The surface this binder covers is a helix rich in aromatic side chains, edged with positive charges and flanked by a largely hydrophobic loop. It belongs to a DUF1353 domain-containing protein from a marine sediment metagenome. Every structure and binding outcome here is a prediction, with no experimental measurement behind it.

The target: MKYRLLKGYKYELLRFVKVATGLPHAFKIDTQYIVLHDGVLLVRKHYAWDGASGIFTVDTKTFMRGSLVHDCLYQLIREGYLPREIYRRYADKILREICLQDGMNRFRAWYVYKAVRMFGKKSSMPRKNPRGRIVEI

The starting design, a 68-residue minibinder with three helices: YDAEDKEFEPVLRNFQSPDSREFARRFLRDVRRAVAASGLSPDEQEEYPDGRFEDFLREYRRRFPGEQ

In silico complex, binder last:
């Protein structure tokens, strides 16, 4: 995974990311940066995310891939492509699972998950996509 | 000087008052120490923190009702 640091917890993806999510194949979504097809999430390069869940930890090594996927799924919820209650919980569980796969210790993965369950509903509410905000070419 | 304070700071920013932040900080510290000090099985490593979290959440809601 390759990304650059932008101003304040903001990041820009420099290489696409492809993750099997297990989401129902009935979801066929193609947006500017996010594709969901046959349960596979593809995130195009130049996607910008602020790690809305990044307010929960500072470990960038084990958190970054999970936070990217999490923010993508939350954005699809905000944009009305996914029902909020079922898929917010699913996104929160996938965040924990990816962080564990990437080497996050079990205690940190646990409290990151709890924090996202406790405080993440606000982040799934309608708001601007950070990538479209200022850095126009 | 506490490395735990730096580690927990991002999570603790979600709590709105100094008192609720200290309550949450103490909770995280206590659970971490309990997990680190024990030879918990994989199932216990999930089950014990979850039980402690339910107690924490109940007391948090009681003490800081306007923060939810």
């Amino acid at each position: 995974m390759k990304y650059r640091l932008l101003k304040g917890y903001k990041y820009e993806l420099l290489r696409f990311v492809k993750v099997a999510t297990g989401l129902p194949h009935a979801f066929k979504i193609d947006t500017q940066y996010i594709v969901l097809h046959d349960g596979v999430l593809l995130v195009r390069k130049h996607y910008a995310w602020d790690g809305a869940s990044g307010i929960f930890t500072v470990d960038t090594k084990t958190f970054m891939r999970g936070s990217l996927v999490h923010d993508c799924l939350y954005q699809l919820i905000r944009e009305g492509y996914l029902p909020r209650e079922i898929y917010r919980r699913y996104a929160d569980k996938i965040l924990r699972e990816i962080c564990l796969q990437d080497g996050m210790n079990r205690f940190r993965a646990w409290y990151v998950y709890k924090a996202v369950r406790m405080f993440g509903k606000k982040s799934s509410m309608p708001r601007k996509n950070p990538r479209g905000r200022i850095v126009e070419i | 000087y506490d490395a735990e304070d730096k580690e927990f700071e991002p999570v603790l920013r979600n709590f709105q008052s100094p008192d609720s932040r200290e309550f949450a900080r103490r909770f995280l510290r206590d659970v971490r120490r309990a997990v680190a000090a024990s030879g918990l099985s994989p199932d216990e490593q999930e089950e014990y923190p979850d039980g402690r979290f339910e107690d924490f959440l109940r007391e948090y809601r009681r003490r800081f009702p306007g923060e939810q």

The binder's first helix and the loop after it reach from target Phe107 and Tyr111 to Ile55 and Phe119. Its second helix covers target Phe107, Trp110 and Tyr111, while its third runs along Arg106, Trp110, Lys114 and Met118. Each round makes swaps in the working design, the best one so far.

Round 1 tries V11I/F15L/E46R, and the predicted consequence is a large loss of binding. The variant cannot be placed reliably. Binder Val11 originally rests against target Phe56 and Tyr111, and binder Phe15 against target Met118 and Phe119, so reshaping them may spoil the fit. Binder Glu46 pairs with target Arg106, which an arginine could repel.

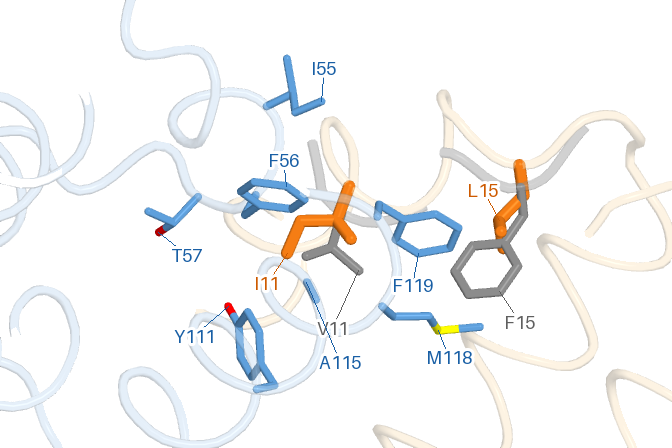
V11I and F15L on the earlier pose near target Phe56, Tyr111, Met118 and Phe119, with old side chains gray, new ones orange and target residues blue. Each close-up shows one of several predicted models, with close polar atoms joined by dashes; some don't hold up in repeat predictions, and the text doesn't count them.

Round 2 sets V35I/P49A against the working design, and its predicted binding is far better. In the binder's second helix, Ile35 just reaches target Phe107, where valine had no lasting contact. In the third, Ala49 lies against target Trp110, as proline did. The binder shifts, with Val11 leaving target Phe56 and Val31 leaving target Trp110. Alanine may relax the helix while isoleucine extends the hydrophobic face, but their effects cannot be separated. Both carry forward.

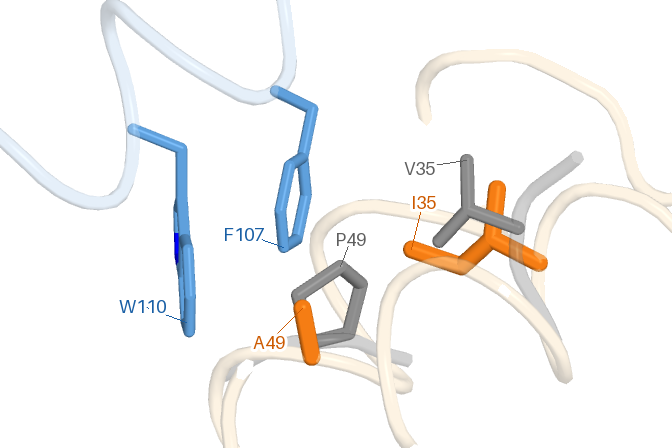
P49A and V35I beside target Phe107 and Trp110.

When round 3 introduces N14P/P42L, the modelled complex is about as tight as before. Binder Pro14 touches target Ile55 and Phe119, just as asparagine did. Binder Leu42 still leans on target Arg106 but lacks Pro42's backbone hydrogen bond to it, and binder Glu46 loses its salt bridge there. Closer packing of binder Ile35 against target Phe107 may compensate. Neither swap is kept.

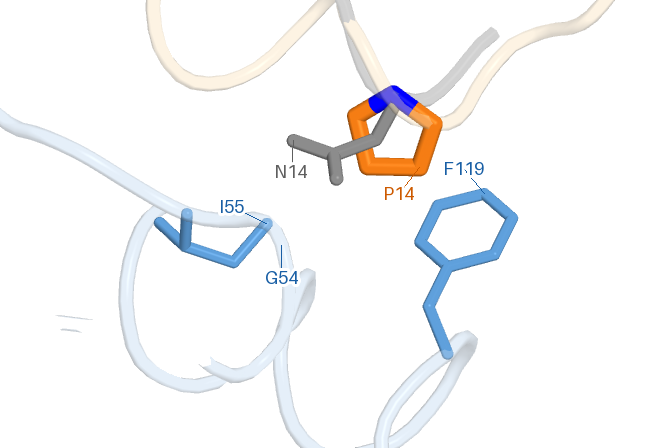
N14P beside target Gly54, Ile55 and Phe119.

With K6L/P42I/A49G applied in round 4, binding is expected to stay about level, so the working design stands. Binder position 6 grazes target Val58 either way. Binder Ile42 touches target Arg106 without proline's backbone hydrogen bond, and Gly49, lacking alanine's methyl group, only brushes target Trp110. The thinner contacts do not explain the unchanged result.

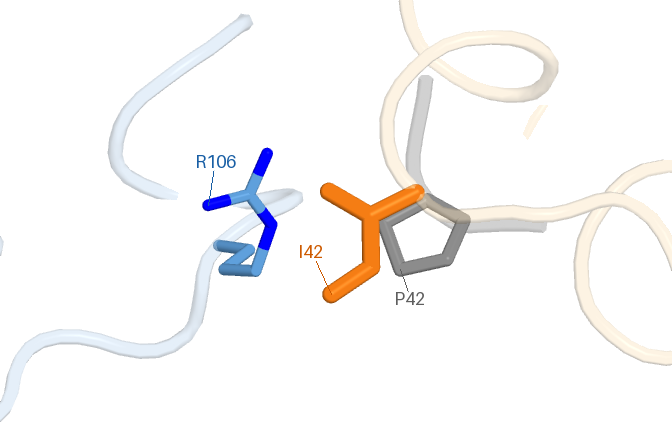
P42I beside target Arg106.

In round 5, D5E/N14P/D19E leaves the modelled binder better at binding. Binder positions 5 and 19 have no steady hold on the target before or after, and Pro14 keeps asparagine's partners, target Ile55 and Phe119. Nearby, binder Val11 regains target Phe56 as Pro10 leaves it. Binder Glu7 trades its salt bridge to target Arg108 and hydrogen bond to Tyr111 for backbone hydrogen bonds to both. Proline may stiffen the binder's loop, though it brought no net gain alongside P42L and cannot take sole credit. All three swaps join the working design.

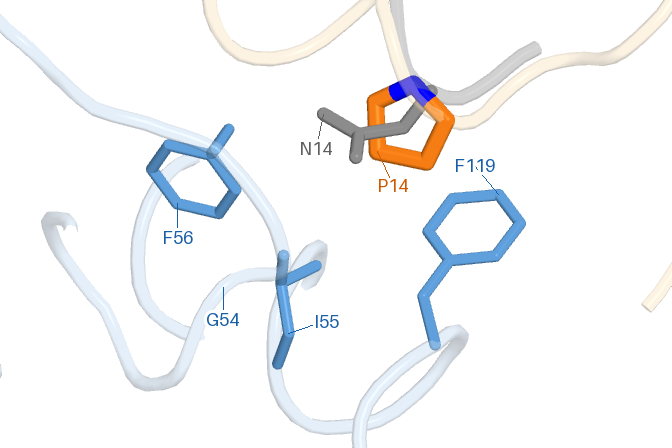
N14P with target Gly54, Ile55, Phe56 and Phe119.

Round 6 brings P10D/F53D, and the computed effect is a steep drop in binding, with no dependable pose. Binder Pro10 had touched target Val58, while binder Phe53 sat among target Trp110, Lys114 and Met118. Aspartate is costly to pull out of water, which probably makes it a poor match for these mostly nonpolar spots.

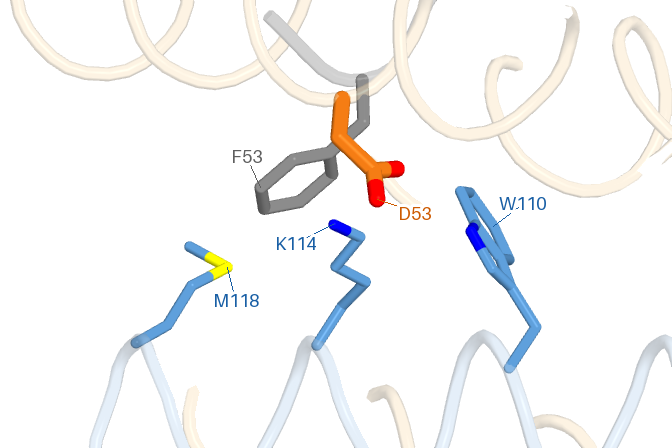
F53D on the earlier pose, with target Trp110, Lys114 and Met118.

Compared with the working design, round 7's P14N/A49R/Q68N is predicted to bind worse. Binder Asn14 keeps target Phe119 but loses Ile55. Binder Arg49 adds target Phe107 to alanine's contact with Trp110, yet brings its positive charge close to target Arg96, a likely penalty. At the binder's previously free tail, Asn68 merely skims target Met118.

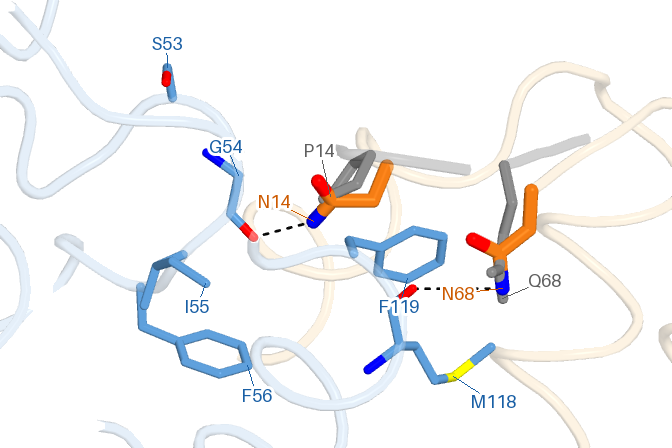
P14N and Q68N with target Ile55, Phe56, Met118 and Phe119.

When F15I/E46K goes in for round 8, the predicted complex is far weaker. Binder Phe15 had covered target Met118 and Phe119, and binder Glu46 pairs with target Arg96 in the current working design. Neither replacement holds a steady contact. Isoleucine may lack the ring's reach, and lysine offers a positive charge to an already positive patch.

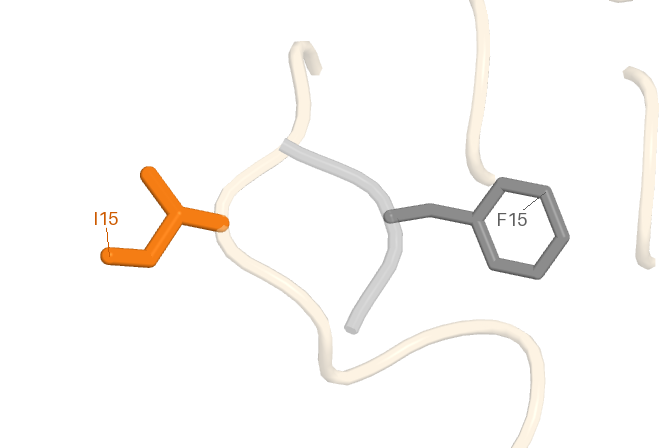
F15I, with the old binder laid onto the new pose and no target residue close enough to draw.

With E7P/F53M/L57F in round 9, predicted binding falls sharply, and no clear pose emerges. Proline could disturb the binder's first helix where Glu7 made backbone hydrogen bonds with target Arg108 and Tyr111. The other swaps remove a ring beside target Trp110 and add one beside Met118, perhaps upsetting the third helix's fit.

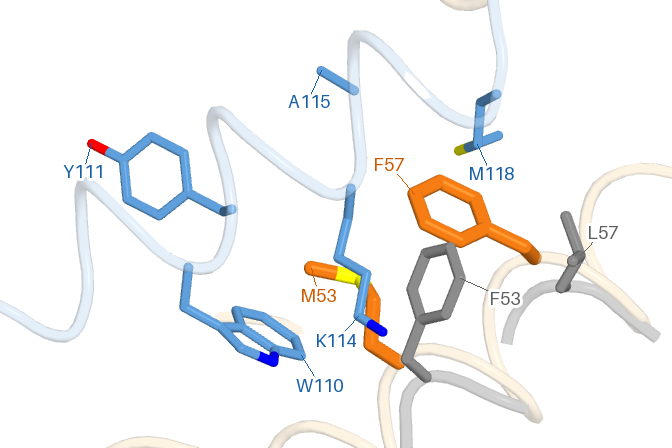
F53M and L57F on the earlier pose, near target Trp110, Lys114 and Met118.

In the model, round 10's F8E/F27L leaves the binder far worse at binding, with its position uncertain. Binder Phe8 had nestled against target Phe107 and Tyr111, and binder Phe27 against target Trp110. A charged glutamate and a smaller leucine probably cover this aromatic ridge less well.

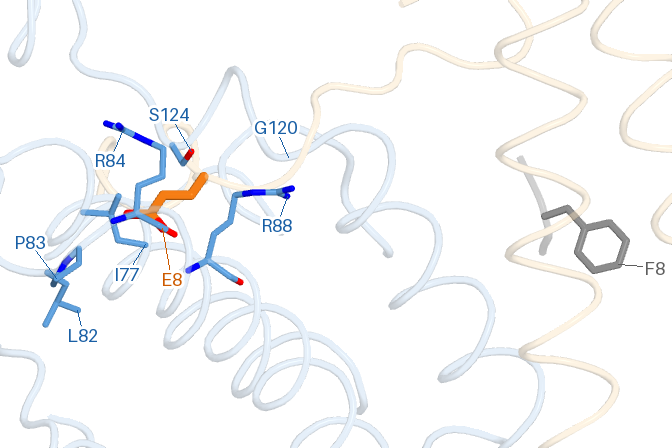
F8E on the earlier pose, with target residues including Ile77, Leu82, Pro83 and Arg84.

Round 11 tests R13M/R32S/A49E, and the predicted result is a large loss, without a trustworthy pose. Binder Arg13 had no regular partner, but Arg32 lay along target Phe107 and Ala49 against target Trp110. Serine lacks arginine's long stem for packing, and glutamate may be too large or too polar for alanine's place.

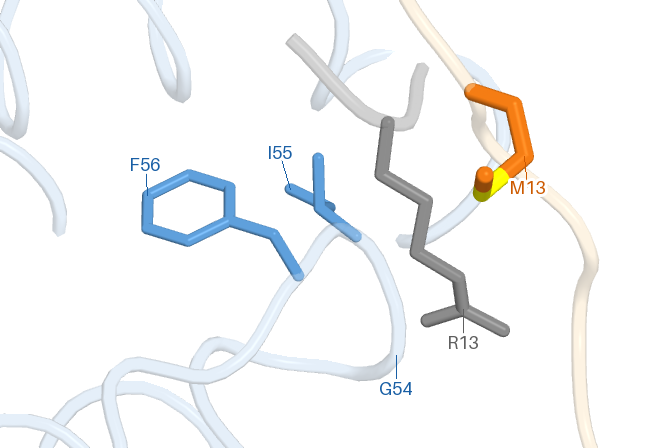
R13M on the earlier pose, near target Gly54, Ile55 and Phe56.

Round 12 weighs L28Y/E46W against the working design, and its computed binding is worse. Binder Tyr28 keeps leucine's contact with target Tyr111 and adds Trp110. Binder Trp46 spreads over target Arg96, Leu100, Arg106 and Trp110, and hydrogen-bonds to the Arg106 backbone. However, the salt bridge to target Arg96 disappears and binder Phe53 leaves target Met118. Those losses may outweigh the broader coverage.

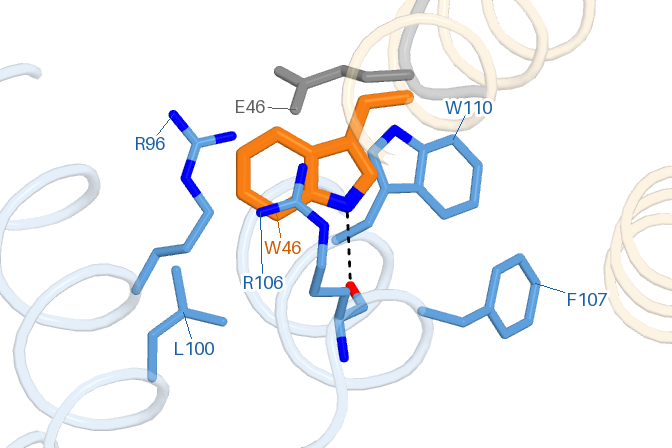
E46W among target Arg96, Leu100, Arg106, Phe107 and Trp110.

When round 13 introduces E7I/F27W/F56G, the modelled complex is much weaker and its arrangement unclear. Isoleucine removes binder Glu7's negative charge beside target Arg108, and tryptophan may crowd the spot where binder Phe27 met target Trp110. The binder's own Phe56 had rested on target Met118; glycine gives up that ring and may loosen the helix.

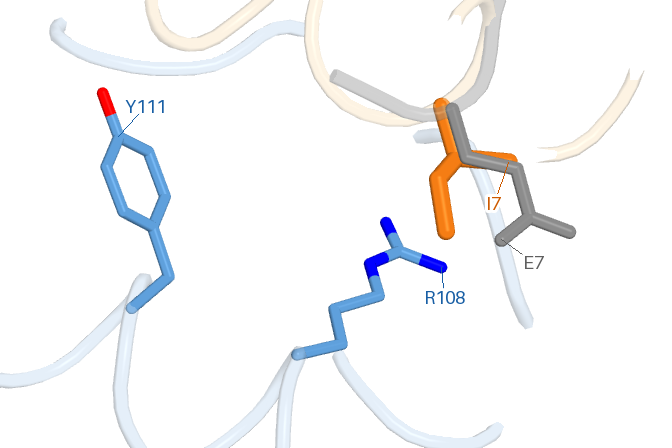
E7I with target Arg108 and Tyr111.

With R32L/D50Y applied in round 14, binding is expected to be greatly reduced, and the binder has no convincing placement. Its Asp50 had both hydrogen-bonded to target Trp110 and formed a salt bridge with Lys114, a double role that bulky, neutral tyrosine is unlikely to fill. Replacing binder Arg32 over target Phe107 may also contribute.

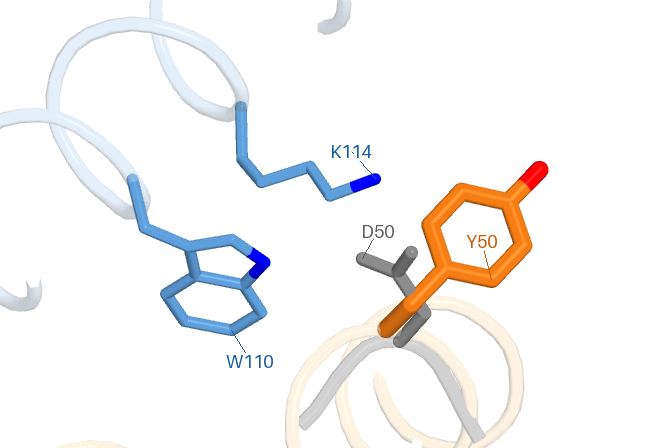
D50Y on the earlier pose, beside target Trp110 and Lys114.

As modelled, F27D/V31I in round 15 makes for a poorer binder. Its Ile31 retains valine's contact with target Phe107 and also reaches Trp110, but its Asp27 gives up phenylalanine's hold on that same tryptophan. An extra methyl group apparently cannot make up for a lost ring.

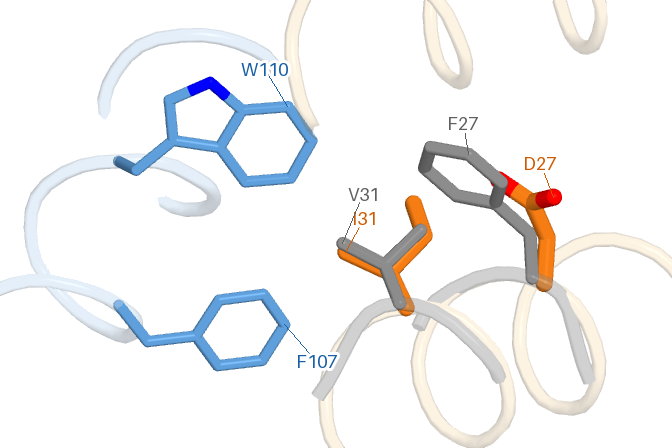
V31I and F27D with target Phe107 and Trp110.

Round 16 makes the swaps E46D/D50H/Y60M, and the predicted consequence is a heavy loss, with no reliable pose. A shorter acid at binder position 46 may fall short of target Arg96. Histidine lacks binder Asp50's negative charge for target Lys114, and methionine replaces the binder's Tyr60 ring against target Met118. Any of these could matter.

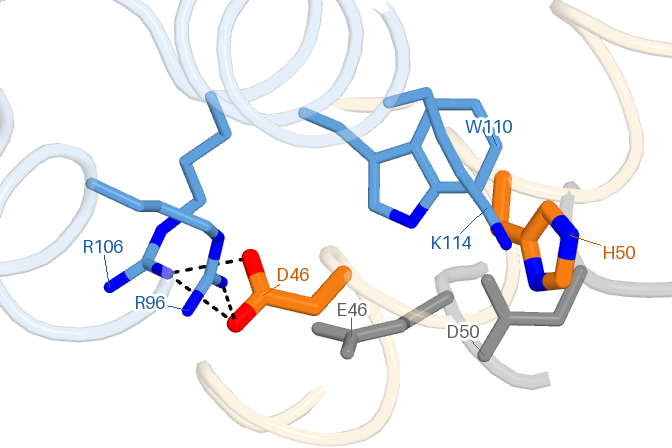
E46D and D50H with target Arg96, Arg106, Trp110 and Lys114.

Next to the working design, round 17's F15V/L28E is predicted to bind far worse, and its placement is unresolved. Valine is probably too short to replace binder Phe15 over target Met118 and Phe119. Glutamate puts a charge where binder Leu28 made a nonpolar contact with target Tyr111.

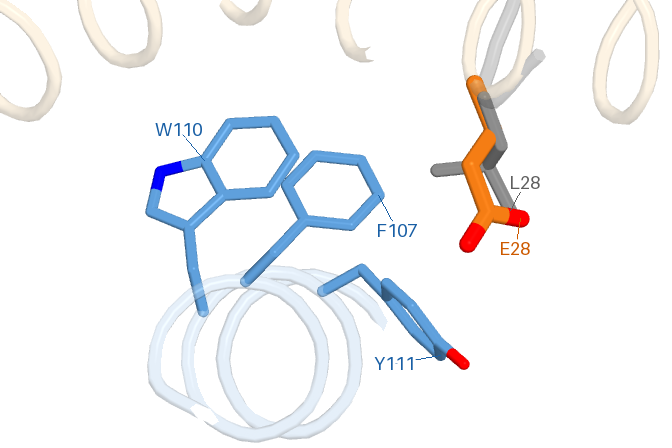
L28E on the earlier pose, near target Phe107, Trp110 and Tyr111.

When P14L/E19D/P42Y is introduced in round 18, the computed complex is weaker. Binder Leu14 still meets target Ile55 and Phe119, position 19 stays unengaged, and binder Tyr42 presses on target Arg106, which proline only grazed. These contacts offer little explanation. The cause may lie in the binder's first helix, where Pro10 moves from target Val58 to Phe56 and Val11 loses that ring.

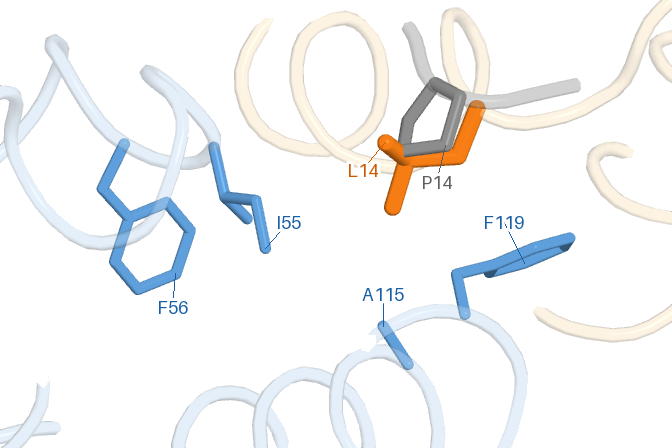
P14L with target Ile55, Phe56, Ala115 and Phe119.

With F53Y/L57F in round 19, predicted binding is greatly reduced, and the binder shifts. Its Tyr53 lies against target Tyr111, away from phenylalanine's seat among Trp110, Lys114 and Met118. Binder Phe57 just brushes target Tyr111, whereas leucine held Met118. The original seat may have no room for an added hydroxyl, a larger neighbour, or both.

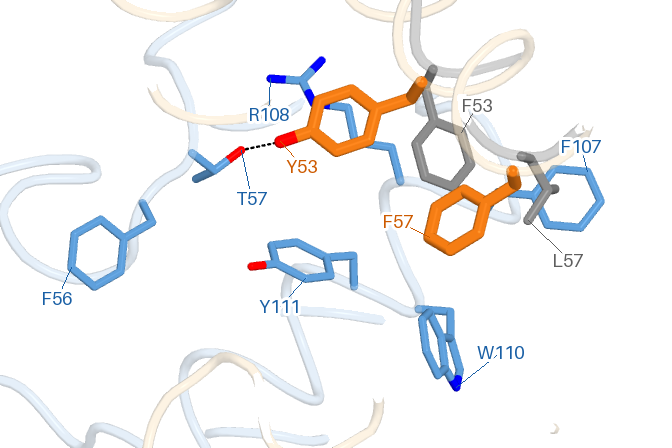
F53Y and L57F, with the old binder laid onto the new pose, near target Phe107, Trp110 and Tyr111.

The best design overall is the one from round 5. It carries D5E/N14P/D19E/V35I/P49A, has a confidently modelled interface, and is predicted to bind far better than the start.

Its sequence: YDAEEKEFEPVLRPFQSPESREFARRFLRDVRRAIAASGLSPDEQEEYADGRFEDFLREYRRRFPGEQ

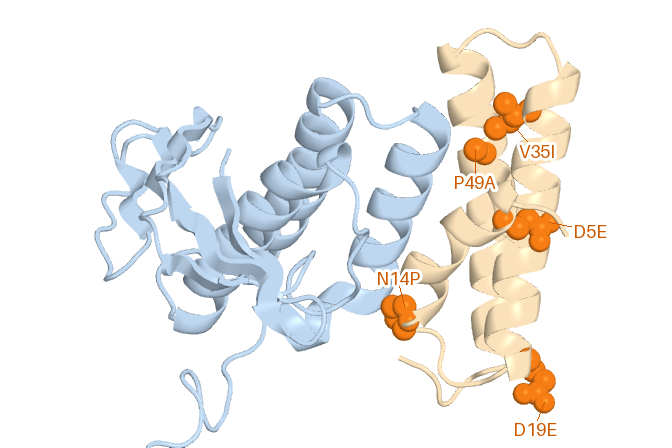
The final complex, with the target pale blue, the binder pale orange and side chains that differ from the start as orange spheres.

The predictions favor a binder that wraps the target's aromatic helix in closely fitted hydrophobic side chains. Binder Phe8, Phe27, Leu28, Val31 and Ile35, helped by Arg32, cover target Phe107, Trp110 and Tyr111. Binder Phe53 spans target Trp110, Lys114 and Met118, and binder Phe15, Phe56, Leu57 and Tyr60 gather around that methionine. Binder Pro10, Val11 and Pro14 supply compact nonpolar contacts with the target's loop, while a small residue, alanine in the best design, suits position 49 against target Trp110.

Along the positive rim, the predictions favor acids: binder Glu46 for target Arg96, Asp50 for target Trp110 and Lys114, and Glu7 beside target Arg108. They argue against positive charge at binder positions 46 and 49, acids in the hydrophobic face, smaller replacements for Phe15, and extra bulk at 53 and 57. Because every round combines swaps, each of these preferences is an inference from changes made together.